Engineer: The target is a bacterial homing endonuclease LAGLIDADG domain-containing protein, with this sequence: MNTPPSIGWYLSGFSDGEGSFNVSLRQRPDHKLQWQVVLTFNVAQRDVTNLLLLQEHLQCGRLQRRSDGVHYFVVTNYVEIVEKVFPFFERFPFQSESKTKNFALFKQIAAIVYSGEHLARKGFMRIIELREKLNEGRGRKRKYEKQDVVEDFERILRNQTSDKQKLSA

The starting minibinder is: MSESRELIFEYDGRIFNLDLSGYIYSSYPDPLSPEALKQSAKDFLEDVLNVDYPTSDITLLALQ

Analyst: All structures and binding effects here are computed, not measured.

Engineer: Characterise the binding outcome of R14Y in the binder.

Analyst: Predicted binding is essentially unchanged. On strand 2, arginine forms a salt bridge with target D68 but sits near the like-charged R66. Tyrosine instead contacts target R65 and S67 in a different pose, perhaps an even trade.

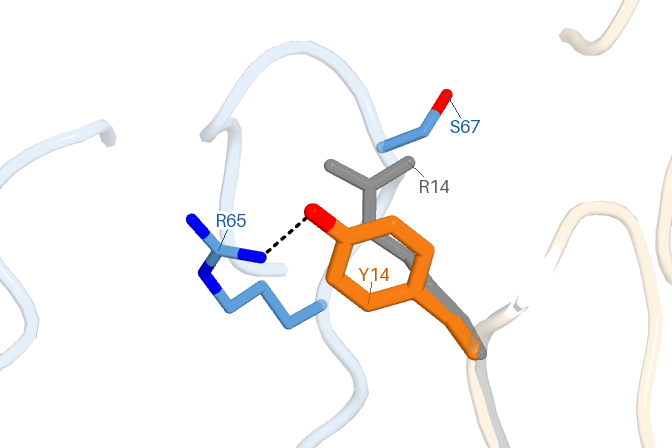
R14Y by target R65 and S67, with the old binder overlaid on the new pose: old side chain gray, new orange, target residues blue. Dashes in these pictures mark polar contacts in a single prediction; some don't hold up in repeat predictions, and the text doesn't count them.

Engineer: What does V48I do to the strength of the complex?

Analyst: Nothing notable is predicted. Both side chains rest against target Y72 from helix 1, so the extra methyl group seems tolerated.

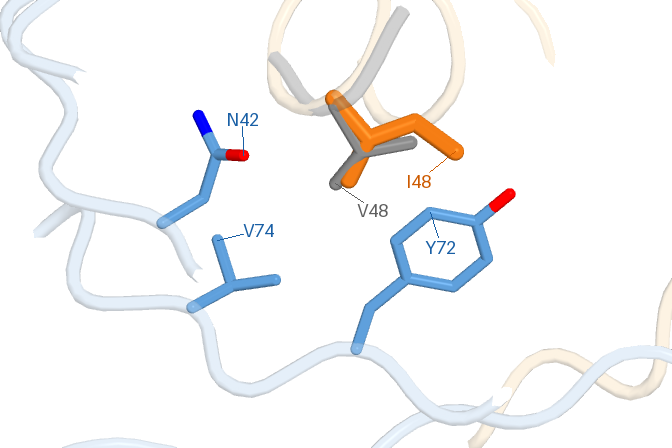
V48I with target N42, Y72 and V74.

Engineer: Characterise the effect of E46L on binding to the target.

Analyst: Neutral: modelled binding is about the same. The pose shifts, and a salt bridge to target R26 gives way to packing against S24, R26 and V38, which may compensate.

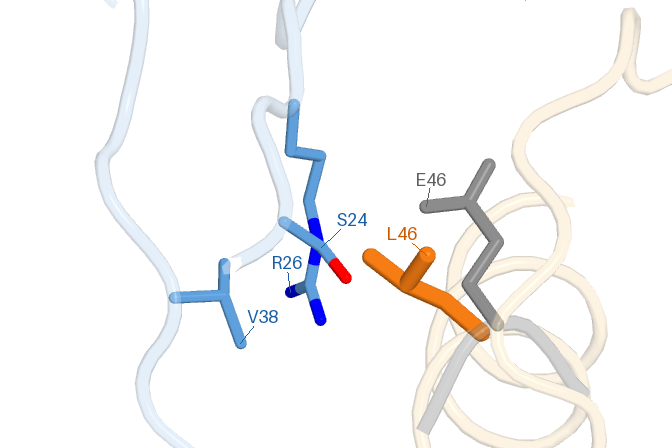
E46L with target S24, R26 and V38.

Engineer: Does D47I reduce the binder's affinity for the target?

Analyst: Yes, predicted affinity decreases. This helix aspartate pairs with target R26 and hydrogen-bonds to T40, neither of which an isoleucine side chain can do. That is the likely cost, though the variant has no reliable pose.

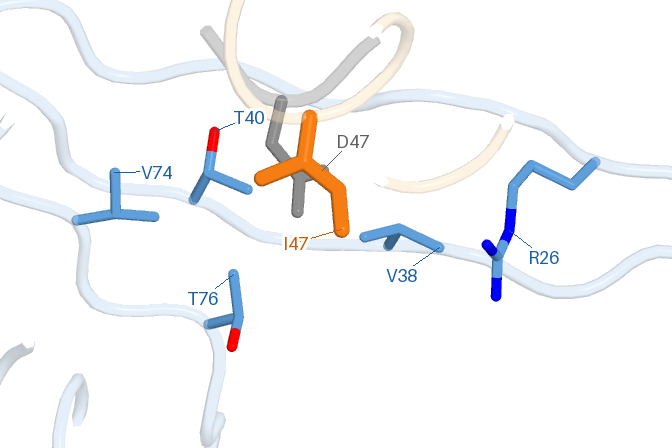
D47I with target R26, V38, T40, V74 and T76.

Engineer: Characterise the binding outcome of D43W+F44M.

Analyst: Computed binding holds steady. Tryptophan still lies against target R26 but gives up the salt bridges to R26 and R28. Methionine keeps target Q64 and loses Y72. New hydrogen bonds from binder N50 may offset these losses.

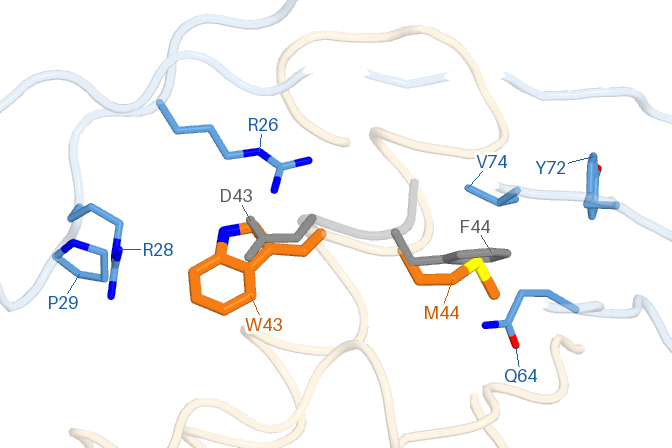
D43W+F44M with target R26, R28, Q64 and Y72.

Engineer: What does F16Y+S21E do to the strength of the complex?

Analyst: It is predicted to strengthen it, making this the best design so far. Tyrosine preserves the ring's packing against target R66, while the loop glutamate replaces a hydrogen bond to target R62 with packing and a salt bridge. The charge pairing plausibly helps, but this step isolates neither substitution.

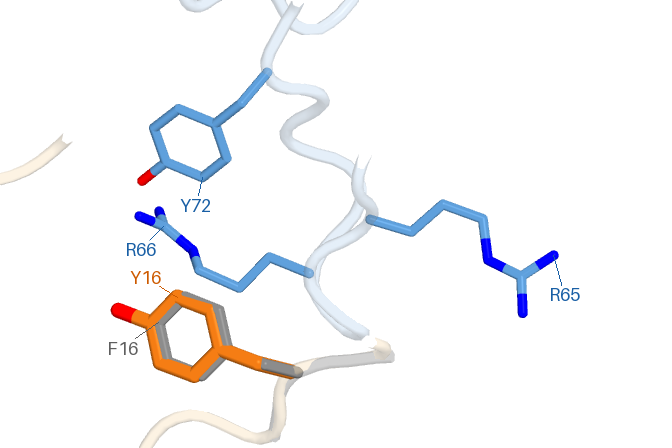
F16Y with target R65, R66 and Y72.

Engineer: Characterise the effect of L18M+D43E on that design.

Analyst: Unfavourable: predicted binding suffers. Binder L18 normally sits against target Q64, and binder D43 pairs with target R26. Longer side chains may fit poorly, but there is no dependable pose, and either substitution could be responsible.

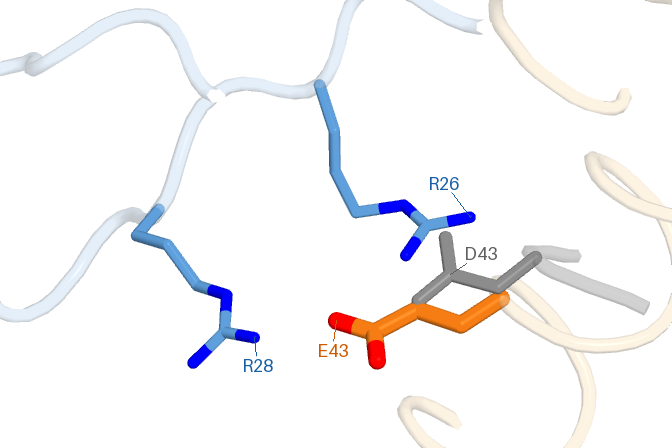
D43E with target R26 and R28.

Engineer: Does I15Q reduce affinity?

Analyst: No, computed affinity seems steady. Packing against target S67 disappears, but the backbone hydrogen bonds to it persist, suggesting that the main chain matters most here.

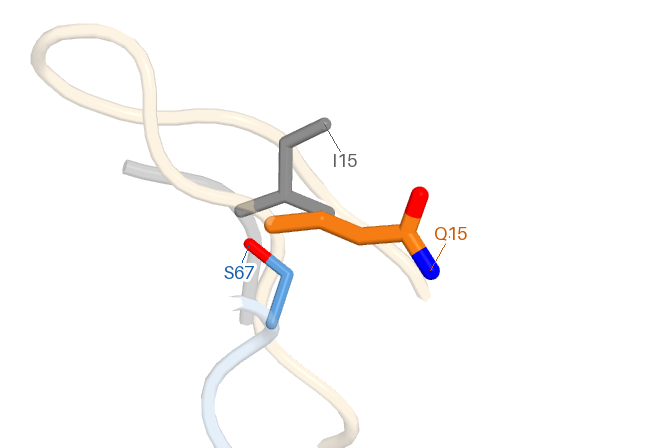
I15Q with target S67.

Engineer: Characterise the binding outcome of Y25D.

Analyst: Predicted binding improves, and D25 joins the best design so far. The loop tyrosine leans on target R28, whereas aspartate forms a salt bridge with it. Complementary charge apparently suits this spot, even though the pose shifts and binder S27 loses its hydrogen bond to target D30.

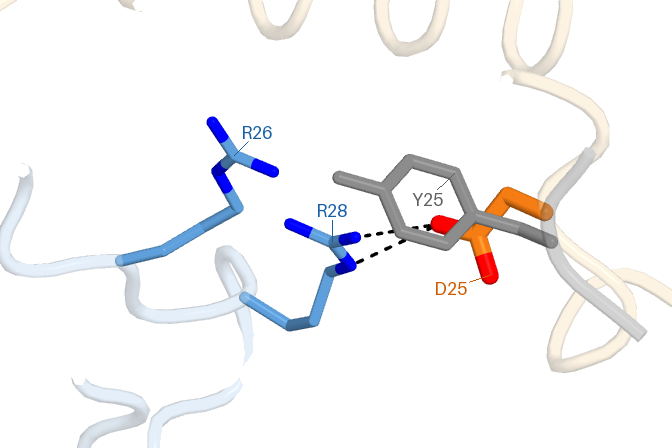
Y25D with target R26 and R28.

Engineer: What does E46K do to the strength of the complex?

Analyst: It weakens it greatly in the prediction. Lysine reaches target S24 and the L25 backbone but loses the R26 salt bridge. Leucine loses that bridge without harm, so the likelier problem is placing positive charge near the arginine.

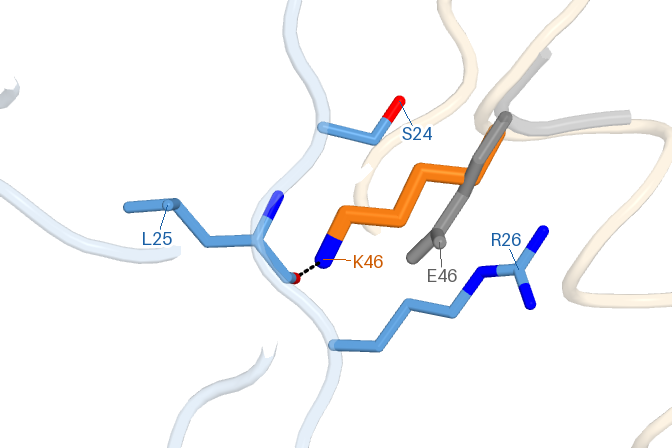
E46K with target S24, L25 and R26.

Engineer: Characterise the effect of Y16I on binding.

Analyst: Strongly unfavourable: modelled binding falls sharply. Tyrosine lies against target R66 and Y72, and a shorter, branched side chain probably cannot replace its flat ring. No trustworthy pose is available to confirm that.

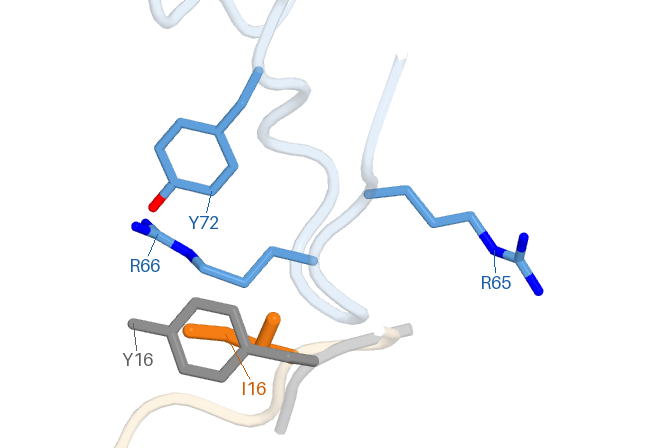
Y16I with target R65, R66 and Y72.

Engineer: Does Y53F reduce affinity?

Analyst: No, expected affinity stays level. This loop tyrosine only grazes target K143, and phenylalanine makes no lasting contact, so the hydroxyl seems dispensable.

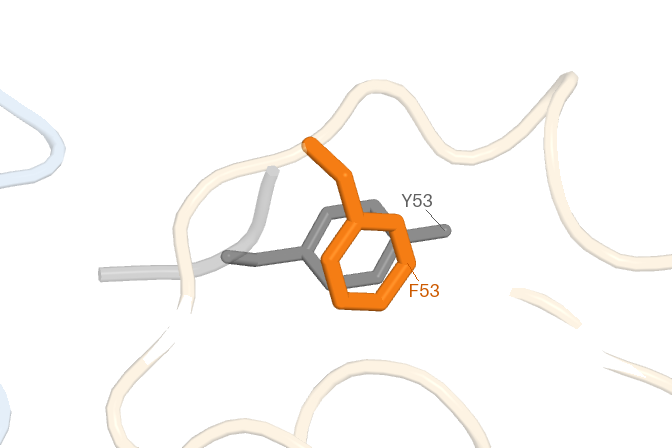
Y53F, with the old binder overlaid on the new pose and no target residue near enough to draw.

Engineer: Characterise the binding outcome of L18Q.

Analyst: Predicted binding is impaired. Glutamine keeps little of leucine's contact with target Q64. The pose shifts, and binder Y16 and F44 both lose target Y72, suggesting that leucine supports the surrounding packing.

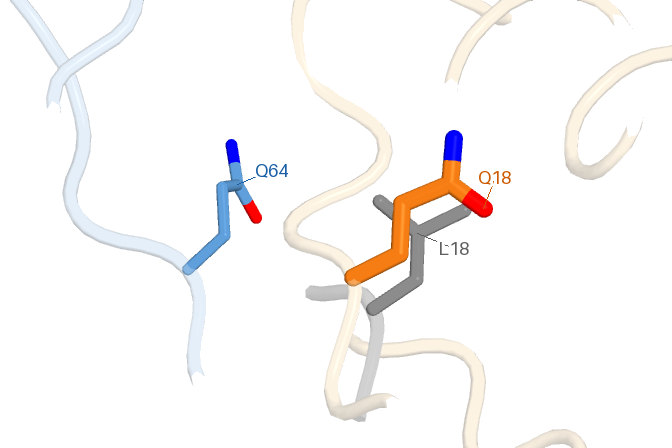
L18Q with target Q64.

Engineer: What does I15R do to the strength of the complex?

Analyst: Nothing notable, as computed. Arginine retains the backbone hydrogen bonds and packing with target S67. Binder Y16 loses target Y72 here too, so that loss alone need not be costly.

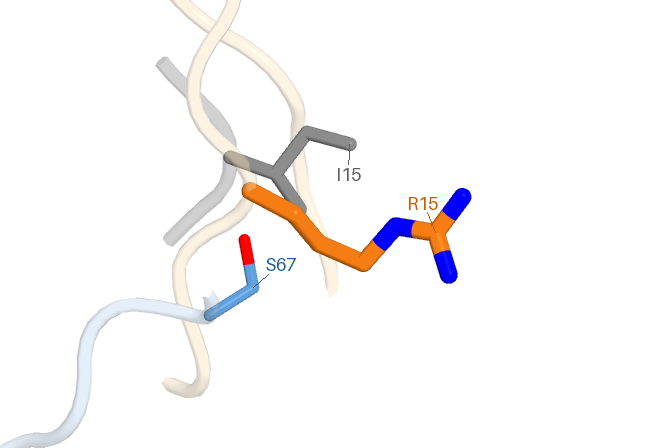
I15R with target S67.

Engineer: Characterise the effect of L18M alone.

Analyst: Unfavourable: predicted binding suffers. Like glutamine, methionine merely brushes target Q64, and binder Y16 and F44 come away from target Y72. Since methionine is also hydrophobic, leucine's shape seems to matter. This could explain the L18M+D43E result without any harm from D43E.

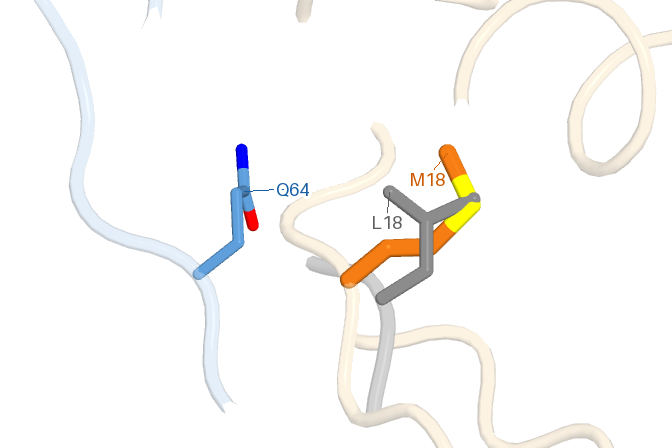
L18M with target Q64.

Engineer: Does Y53I reduce affinity?

Analyst: No, predicted affinity increases greatly, and this becomes the best design so far. The faint contact with target K143 goes, and isoleucine finds no stable partner. Elsewhere, binder V48 gains packing with target V74 and binder N50 hydrogen-bonds to target N135, while binder D43 and D47 lose hydrogen bonds. The effect may be indirect; the contacts do not clearly explain its size.

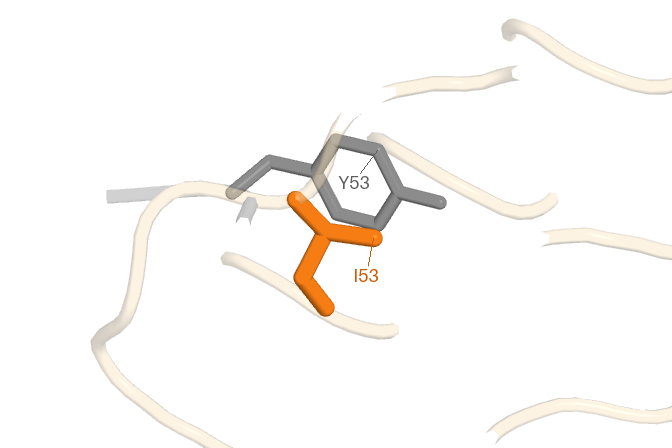
Y53I, with the old binder overlaid on the new pose and no target residue near enough to draw.

Engineer: Characterise the binding outcome of L18K+S56T.

Analyst: Modelled binding is severely impaired. Lysine hardly engages target Q64, and neither residue at binder position 56 holds a target contact. The other substitutions at 18 make lysine the likelier cause, though S56T cannot be excluded.

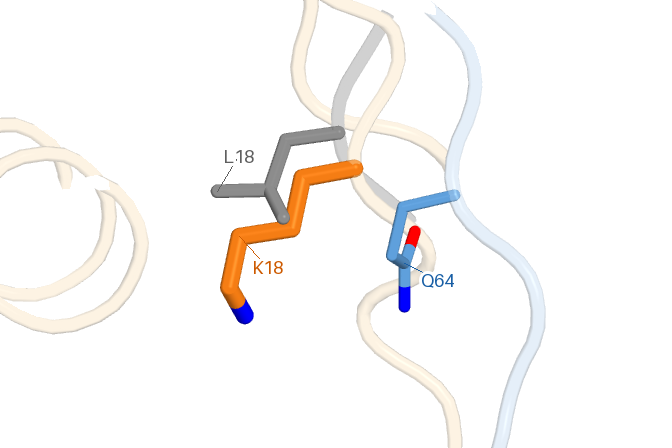
L18K with target Q64.

Engineer: What does D43Y do to the strength of the complex?

Analyst: Little change is predicted. Tyrosine stays against target R26 but forfeits the salt bridges to R26 and R28. New contacts from binder S27 to target R28 and binder Q39 to target P29 may make up the difference.

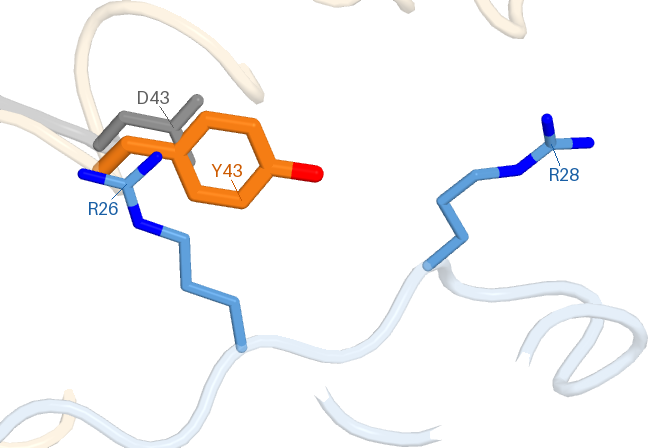
D43Y with target R26 and R28.

Engineer: Characterise the effect of Y16P on binding.

Analyst: Strongly unfavourable: computed binding is far poorer, and no reliable pose emerges. Proline removes the aromatic ring that meets target R66 and Y72. Lacking a backbone NH, it probably also disturbs strand 2.

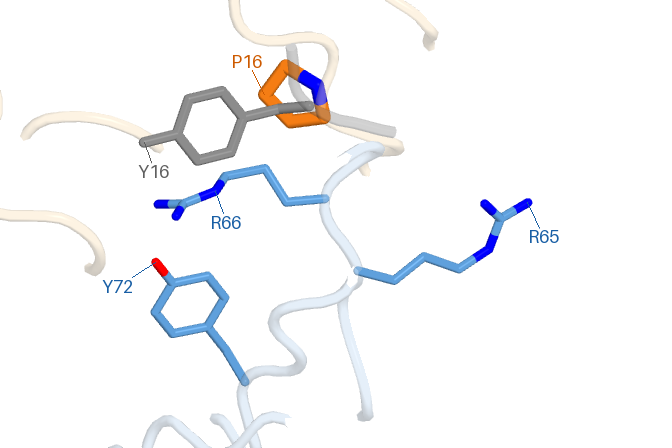
Y16P with target R65, R66 and Y72.

Engineer: Which design is best overall?

Analyst: The one carrying F16Y+S21E+Y25D+Y53I, predicted to bind far better than the start: MSESRELIFEYDGRIYNLDLEGYIDSSYPDPLSPEALKQSAKDFLEDVLNVDIPTSDITLLALQ

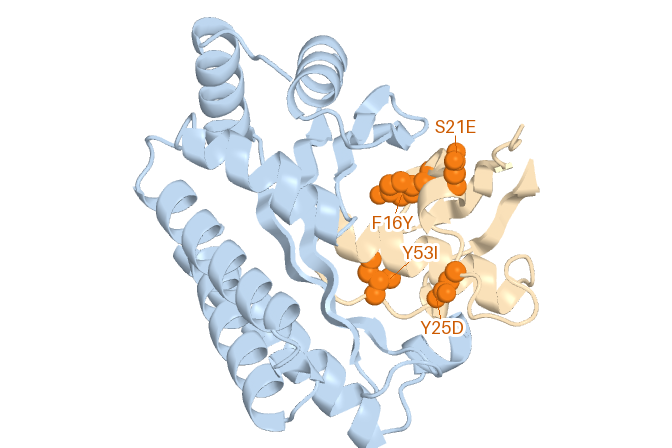
The whole final complex, with the target pale blue, the binder pale orange and side chains that differ from the start as orange spheres.

Engineer: What does this target want from a binder?

Analyst: The predictions favour a binder strand whose backbone at 15, 17 and 19 hydrogen-bonds to target S67, R65 and Q64. That strand does best with an aromatic ring at 16, against target R66 and Y72, and leucine at 18, against target Q64.

They also favour acidic residues facing the target's arginines: D25 for R28, D47 for R26, and possibly E21 for R62, whose benefit appears only together with Y16. Binder F44 and V48 add hydrophobic packing around target Y72. At binder position 53, isoleucine is preferred to tyrosine or phenylalanine, despite making no steady contact.

Binder positions 15 and 43 look tolerant, and 46 accepts glutamate or leucine. The predictions argue against lysine at 46, isoleucine at 47, isoleucine or proline at 16, and glutamine, methionine or probably lysine at 18.